# Side-chain replacements in a nanobody against Phytoplasma citrate lyase acyl carrier protein

The starting design is a nanobody (VHH) that is modelled against a largely helical surface of the citrate lyase acyl carrier protein from Phytoplasma. All structures and binding effects described here are computed predictions, and none has been measured.

Target sequence: MINNNKSNPIIKRAFCGSLNSSDCLVTIEPNLADIIQIFIQSPFEKQFGEQMRTLTLKILKDNNVTSCKVLIQDQGALEIVLKSRILVALERSKS

Starting nanobody sequence: DVQLVESGGGLVQPGGSLRLSCAASESIASVEMMAWYRQGPGEQRELVAVILRKGLTLYADSVKGRFTISRDNAKNMVYLLMSNLRPEDTAVYYCNRDRRDPWGQGTQVTVSS

Backbone model:
């Protein structure tokens, strides 16, 4: 790895979204273990859990996050909703 | 908190274009997420487009390639350019930030021949 100054650490717990129908509540917080951990609670986890996990991991890596805990409490969110909640929660966790 | 006033709707034929405007009562420069939602007859309100403070845009699959969201922080405006409109785009369109503000009256878009 040539360039490790692209790390973008999570410095505080933050969240975005709600538990309303067709929405999701995304919480991001620091992880003392130097890894990304993604926890998904959804009535559709068997059908879409791996897809939600893959999307979440991609967003975090694209934003240079190497360590955090993410909790997704999904109530049937479409991809645009989940993605927007992750991105906003991520921005809130850095400031 | 922030009042958001939608405008620019109307009756348009399929394949036509409209630009919706959203005027905010306070500065939106620090607002992380601005969004357009729509609600068709008998349907739930759905998120169709998002623009983040740093300029990243997201779209529902049903409108990708046809709708463009933009924001002008200096004018406190958010826009939705809708092109190649279809009958299923008929709805009342609302702008909001993260569903936190009271919903405005919206602006009606009707796509009909």
């Amino acid at each position: 790895m040539i360039n490790n100054n692209k790390s973008n650490p999570i410095i505080k717990r933050a969240f975005c979204g709600s538990l309303n129908s067709s929405d999701c509540l995304v919480t991001i917080e620091p992880n003392l273990a130097d890894i990304i951990q993604i926890f998904i609670q959804s009535p559709f986890e068997k059908q879409f859990g791996e897809q939600m996990r893959t999307l979440t991991l991609k967003i975090l890596k694209d934003n240079n996050v190497t360590s955090c805990k993410v909790l997704i409490q999904d109530q049937g969110a479409l991809e645009i909703v989940l993605k927007s909640r992750i991105l906003v929660a991520l921005e809130r966790s850095k400031s | 908190d922030v009042q958001l006033v939608e405008s620019g709707g109307g009756l348009v034929q399929p394949g036509g274009s409209l630009r919706l405007s959203c005027a905010a009562s306070e500065s939106i420069a620090s607002v992380e997420m601005m969004a357009w939602y729509r609600q068709g007859p008998g349907e739930q309100r759905e998120l169709v487009a998002v623009i983040l403070r740093k300029g990243l845009t997201l779209y529902a699959d049903s409108v990708k390639g046809r709708f463009t969201i933009s924001r002008d922080n200096a004018k406190n405006m958010v826009y939705l350019l809708m092109s190649n409109l279809r009958p299923e785009d008929t709805a009342v369109y609302y702008c909001n930030r993260d569903r936190r503000d009271p919903w405005g009256q919206g602006t009606q878009v009707t796509v009909s021949s």

Residues are numbered sequentially along each chain, without an antibody numbering scheme. The centre of the interface is mostly nonpolar. Binder Leu47 in the framework rests on target Ile80 and Val81. In CDR2, Val50 meets target Ser84, Leu52 and Leu56 cover target Leu87, and Leu58 lies across target Ile80, Lys83 and Ser84. Glu32 and Met33 of CDR1 sit against target Val88.

Charged residues surround this patch. Binder Lys54 forms a salt bridge with target Glu91, while in CDR3 Asp98 pairs with target Arg85 and Arg92, and Arg99 with target Asp23. Binder Glu32, Arg99 and Arg100 also lie near target residues of their own charge. Each design below is made from, and compared with, the best one so far, called the reference.

Design 1. For D98G, the predicted binding verdict is strongly unfavorable. Glycine removes the CDR3 carboxylate that pairs with target Arg85 and Arg92, and the variant cannot be placed reliably on the target. These arginines probably need an acidic partner. The starting design remains the reference.

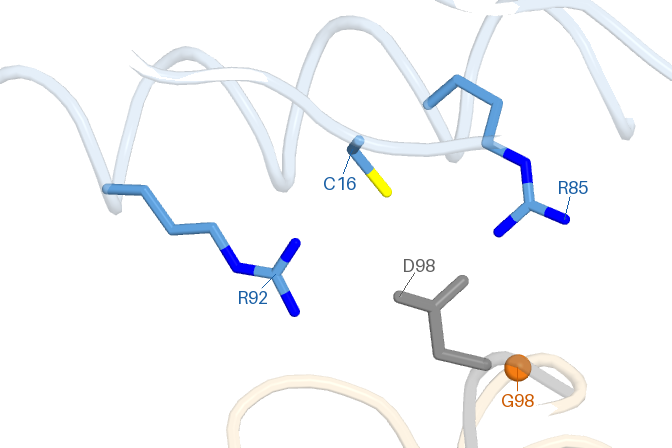
D98G is overlaid on the earlier design's pose, with the old side chain in gray, the new residue in orange and target Cys16, Arg85 and Arg92 in blue. Each close-up shows one of several predicted models, with close polar atoms joined by dashes; the text follows the consensus of the predictions, so the two can differ.

Design 2. Variant K54F is predicted to behave as a compromised binder. Lys54 in CDR2 pairs with target Glu91, whereas the phenylalanine variant has no well-defined binding mode. The likely cost is the exchange of a complementary charge for a nonpolar ring, and Lys54 stays.

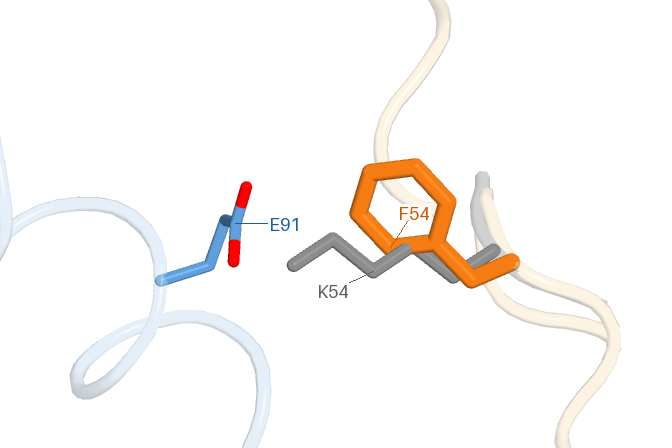
K54F is shown beside target Glu91.

Design 3. With R100L/D101E present, the binder's hold on the target is expected to tighten. Arg100 in CDR3 sits near the like charge of target Arg92, while Leu100 only brushes target Ser18, Asn20, Asp23 and Arg85. Binder position 101 makes no lasting contact in either form. Elsewhere, binder Gln44 gains a hydrogen bond to target Ser22, and binder Asp98 settles against target Cys16 but loses its salt bridge to Arg85. Relief of repulsion is a plausible cause, although neither replacement can be credited alone. Both are carried into the new reference.

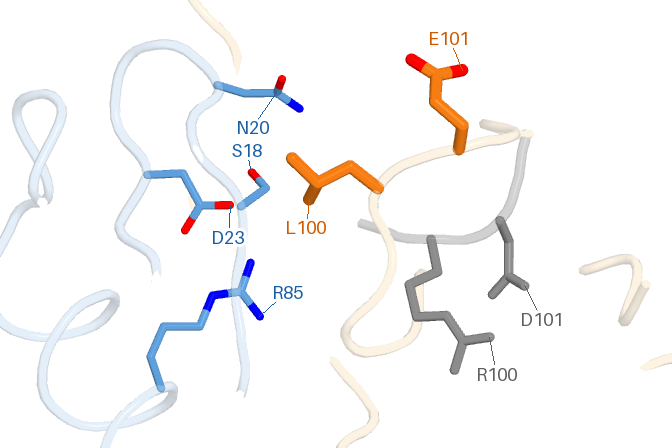
R100L/D101E is shown with target Ser18, Asn20, Asp23 and Arg85, with the old binder overlaid on the new pose.

Design 4. As a result of M33R, much of the predicted affinity is lost. Met33 in CDR1 lies against target Val88, and with arginine there no dependable complex emerges. A charged group is probably hard to accommodate on this nonpolar surface, so Met33 is retained.

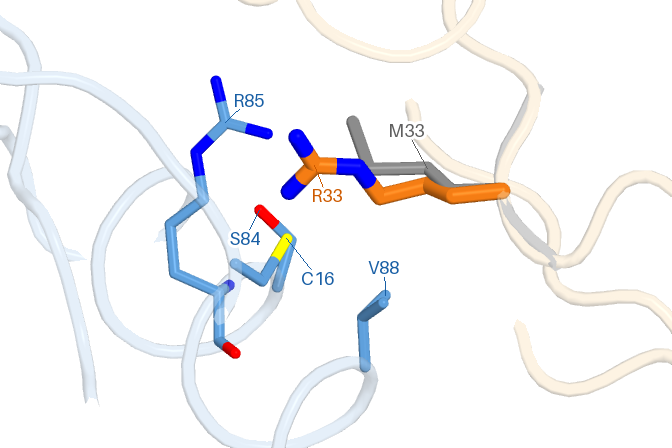
M33R is overlaid on the earlier pose among target Cys16, Ser84, Arg85 and Val88.

Design 5. For L56M/L58M, the computed verdict is strongly unfavorable. In the reference, Leu56 of CDR2 grazes target Leu87, and Leu58 fits against target Ile80, Lys83 and Ser84. The variant's position on the target is uncertain. Methionine is also nonpolar but is unbranched and more flexible, so shape may matter here. The effects of the two replacements are not separated, and neither is kept.

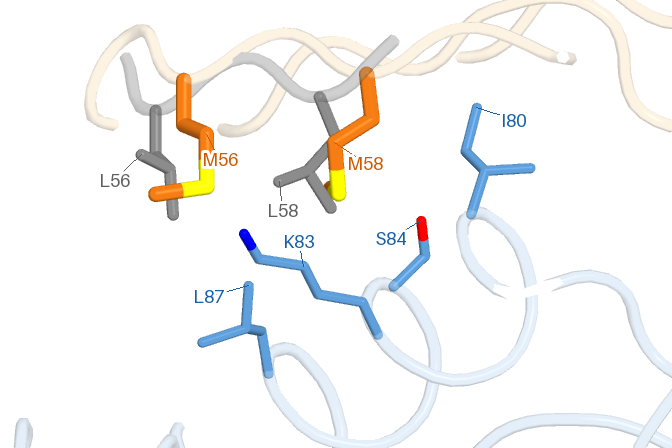
L56M/L58M is shown with target Ile80, Lys83, Ser84 and Leu87.

Design 6. Variant K54N/D98K is modelled as a severely compromised binder. Asparagine removes the charge that pairs with target Glu91. Lysine replaces binder Asp98, which touches target Cys16, makes a backbone hydrogen bond to Arg85 and pairs with Arg92. No reliable binding mode remains. A positive charge facing the arginines is a likely liability, but either replacement may contribute, and both are dropped.

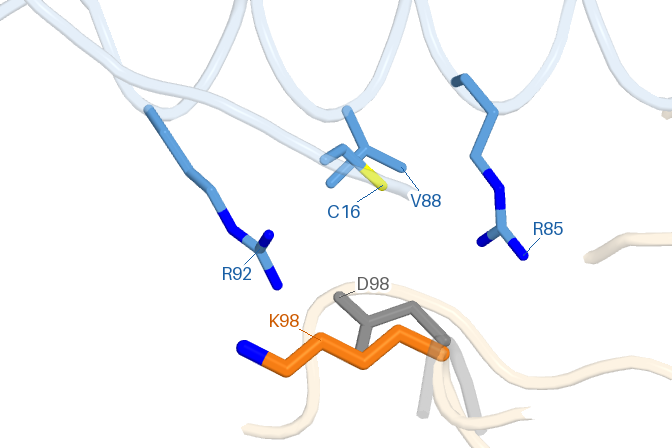
D98K is overlaid on the earlier pose near target Cys16, Arg85, Val88 and Arg92.

Design 7. Provided D98E is present, the hold on the target is predicted to tighten. Binder Glu98 keeps the salt bridge to target Arg92, although this model lacks the aspartate's contacts with Cys16 and Arg85. The neighbouring binder Arg99 gains a hydrogen bond to the backbone of target Ser21 and recovers its salt bridge with Asp23. The extra methylene may let the acid reach its partner while the loop sits more comfortably. This design becomes the reference.

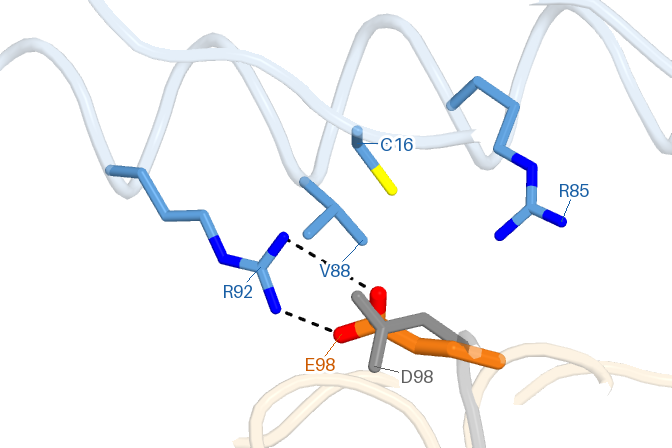
D98E is shown with target Cys16, Arg85, Val88 and Arg92.

Design 8. As a result of R99D, predicted affinity is gained. The contacts do not explain this result: binder Arg99 gives up its bonds to target Ser21 and Asp23, and Asp99 places a like charge near Asp23. A more acidic CDR3 may suit the nearby target arginines, but no new pairing supports that idea. R99D joins the reference.

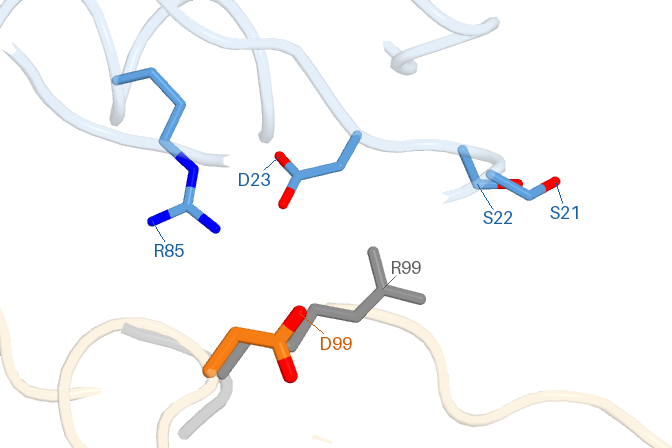
R99D is shown with target Ser21, Ser22, Asp23 and Arg85.

Design 9. For Y59G/E98R, the predicted verdict is strongly unfavorable. Binder Tyr59 only skims target Ile80, whereas Glu98 in the current reference has a backbone hydrogen bond to target Arg85 and a salt bridge with Arg92. The variant finds no settled position. Charge reversal probably repels the arginines, though glycine could also loosen CDR2. The reference is unchanged.

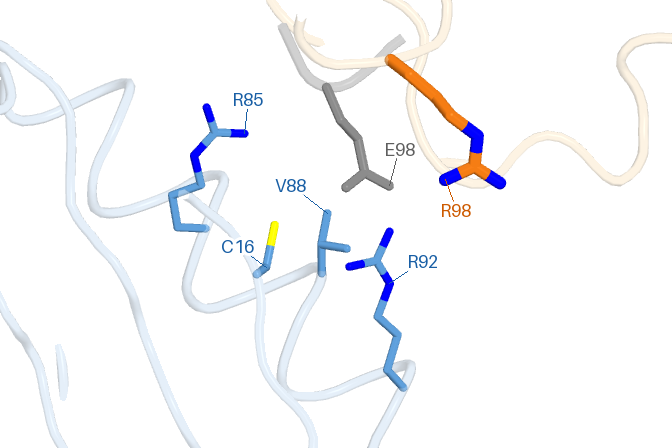
E98R is shown with target Cys16, Arg85, Val88 and Arg92.

Design 10. Variant E98D behaves as a weaker binder in the prediction. Restoring aspartate preserves the salt bridge with target Arg92 but loses the backbone hydrogen bond to Arg85. Together with design 7, this suggests that the longer acid fits better whether binder position 99 is arginine or aspartate. Glu98 stays.

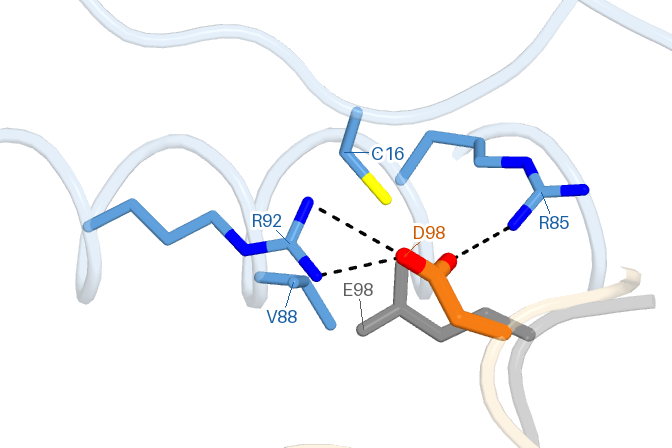
E98D is shown with target Cys16, Arg85, Val88 and Arg92.

Design 11. With L56P present, the binder's grip is expected to stay about the same. Leu56 in CDR2 rests on target Leu87, while proline makes no persistent contact. This piece of packing appears dispensable, perhaps because binder Leu52 and Leu58 also cover Leu87. The reference keeps Leu56.

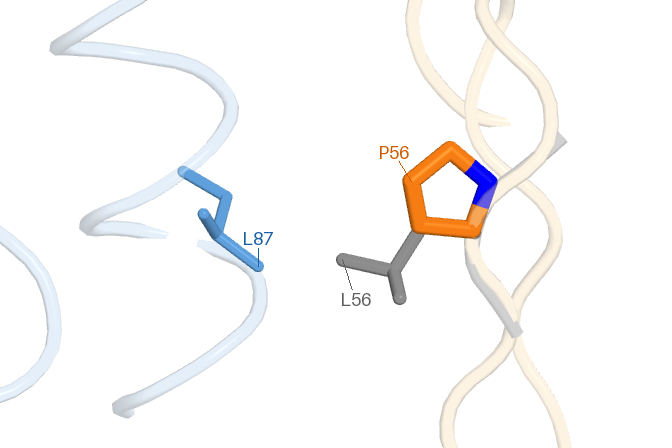
L56P is shown beside target Leu87.

Design 12. As a result of L58F, computed affinity falls sharply. Binder Leu58 nestles among target Ile80, Lys83, Ser84 and Leu87, and the phenylalanine variant cannot be positioned with confidence. The rigid, larger ring probably does not fit this part of the helix despite being hydrophobic. The replacement is discarded.

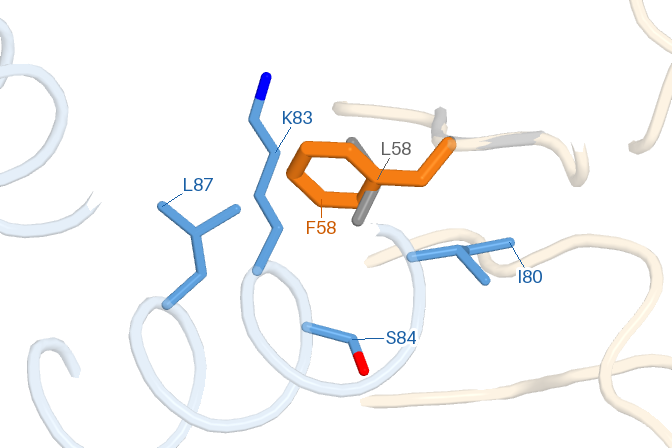
L58F is overlaid on the earlier pose with target Ile80, Lys83, Ser84 and Leu87.

Design 13. For Y59I, the predicted verdict is neutral. Tyrosine and isoleucine at this CDR2 position both make only glancing contact with target Ile80, so the aromatic ring seems to add little to the interface. The reference keeps Tyr59.

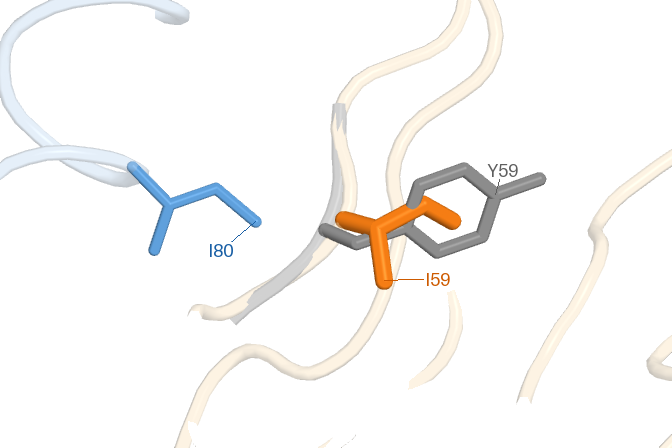
Y59I is shown beside target Ile80.

Design 14. Variant L52D is predicted to be a far poorer binder. Leu52 in CDR2 lies against target Leu87, and aspartate leaves the complex poorly defined. A carboxylate here would probably lose hydration without finding a compensating partner, as well as giving up nonpolar contact. Leu52 is retained.

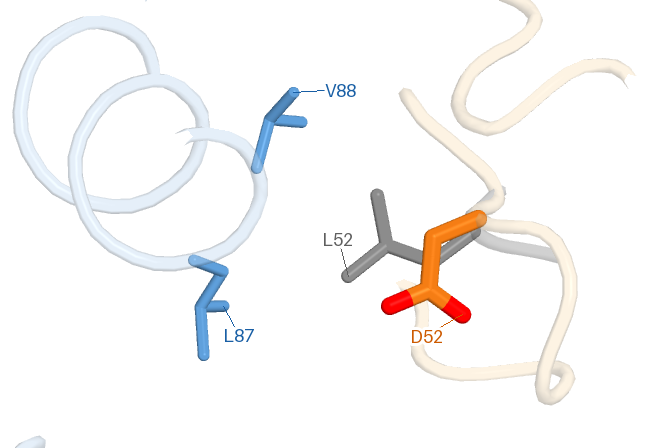
L52D is overlaid on the earlier pose near target Leu87 and Val88.

Design 15. With Y59F in place, the modelled hold is essentially unchanged. Phenylalanine lacks the tyrosine hydroxyl and brushes target Ile80 just as lightly, which again suggests a peripheral role for binder position 59. The replacement is not adopted.

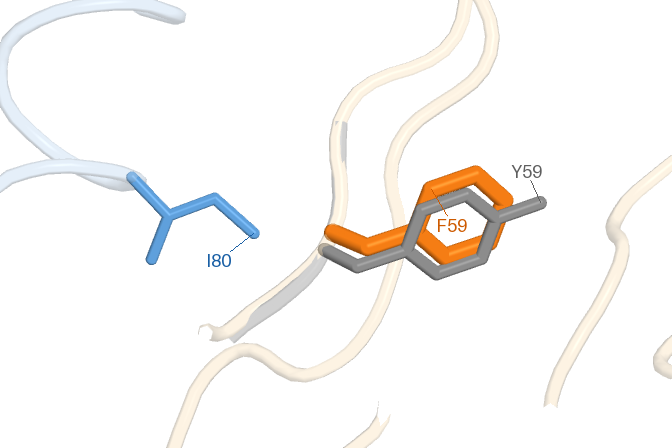
Y59F is shown beside target Ile80.

Design 16. As a result of L52G, a large share of predicted affinity is lost. Glycine removes the side chain that covers target Leu87, and no trustworthy placement results. Because no charge is introduced, this design suggests that the leucine itself is needed, for packing or for supporting the shape of CDR2. Leu52 again stays.

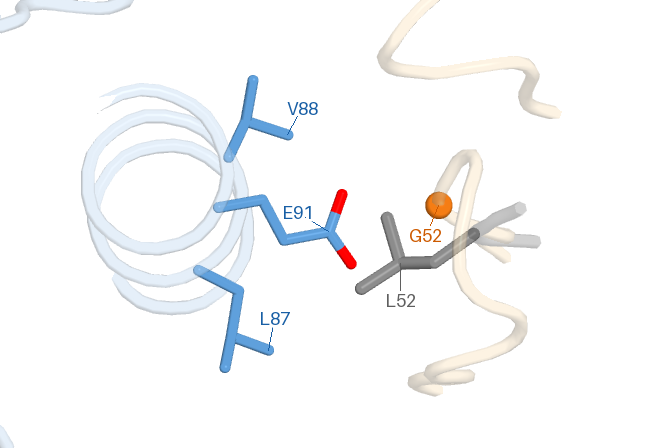
L52G is shown with target Leu87, Val88 and Glu91.

Design 17. For K54R/Y59L, the computed verdict is neutral. Binder Arg54 preserves the lysine's salt bridge with target Glu91 and also leans against that residue, while Leu59 grazes target Ile80 as tyrosine does. Either positive side chain appears to serve at position 54. Neither replacement is carried forward.

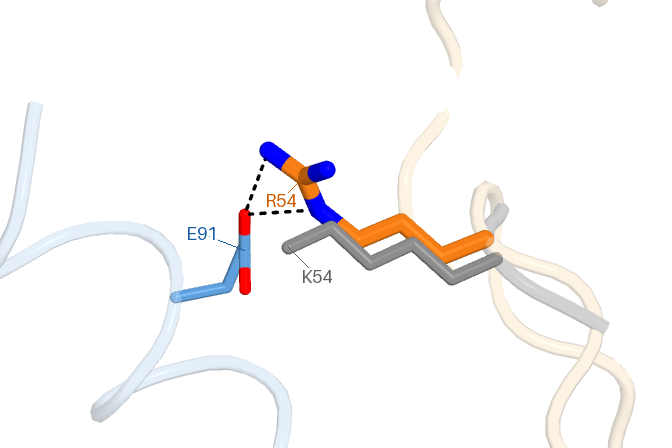
K54R is shown beside target Glu91.

Design 18. Variant E32P is predicted to bind about as well as the reference. Glu32 in CDR1 touches target Val88 and Glu91, close to the latter's like charge. Proline keeps the Val88 contact and removes that repulsion, but binder Lys54 loses its bridge to Glu91 and binder Leu56 its contact with Leu87. These effects may cancel, and Glu32 remains.

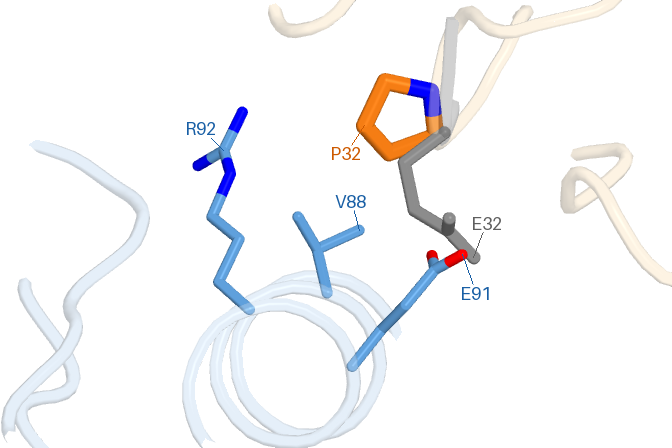
E32P is shown with target Val88, Glu91 and Arg92.

Design 19. With L58Q present, the hold on the target is expected to loosen greatly. Binder Leu58 contacts target Ile80, Lys83, Ser84 and Leu87, whereas the glutamine variant has no clear binding mode. A polar amide is probably a poor substitute in this largely nonpolar contact, and the reference stands.

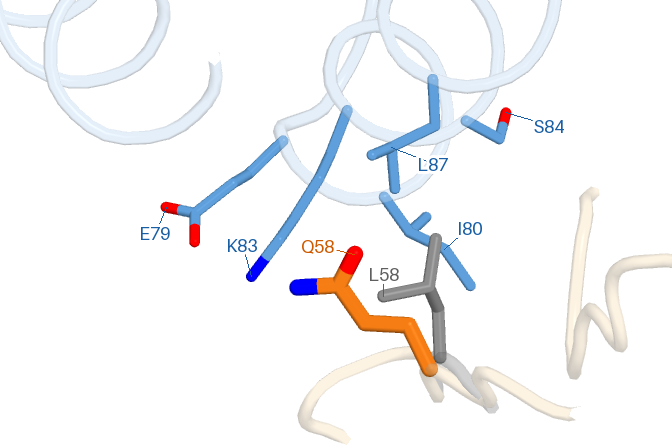
L58Q is overlaid on the earlier pose with target Glu79, Ile80, Lys83, Ser84 and Leu87.

The best design overall is design 8, which carries D98E/R99D/R100L/D101E, all in CDR3. It is predicted to bind far better than the starting design, and its interface is modelled with confidence. The original nonpolar residues remain in place, and binder Arg53 joins Lys54 in pairing with target Glu91.

Final nanobody sequence: DVQLVESGGGLVQPGGSLRLSCAASESIASVEMMAWYRQGPGEQRELVAVILRKGLTLYADSVKGRFTISRDNAKNMVYLLMSNLRPEDTAVYYCNREDLEPWGQGTQVTVSS

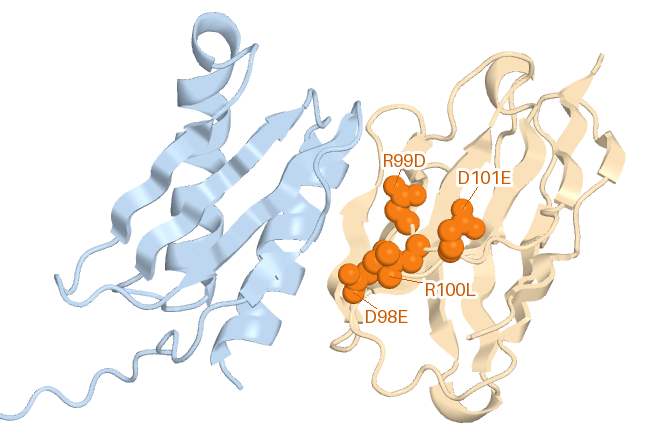
The final complex is shown with the target in pale blue, the binder in pale orange and the side chains that differ from the start as orange spheres.

The predictions favor a binder that covers the helical surface from target Ile80 to Val88 with well-fitted nonpolar side chains. Binder Leu52, Leu58 and Met33 appear to carry this contact, alongside the untested Leu47 and Val50. Around it, they favor lysine or arginine at binder position 54 opposite target Glu91, and an acid at position 98, preferably glutamate, opposite target Arg92. They also favor a less positive CDR3, with Asp99 and the Leu100/Glu101 pair, although the benefit of Asp99 is unexplained by its contacts. Binder positions 32, 56 and 59 accept some replacements without predicted gain. The changes to avoid are arginine at 33, aspartate or glycine at 52, an aromatic or polar side chain at 58, loss of the positive charge at 54, and removal or reversal of the negative charge at 98.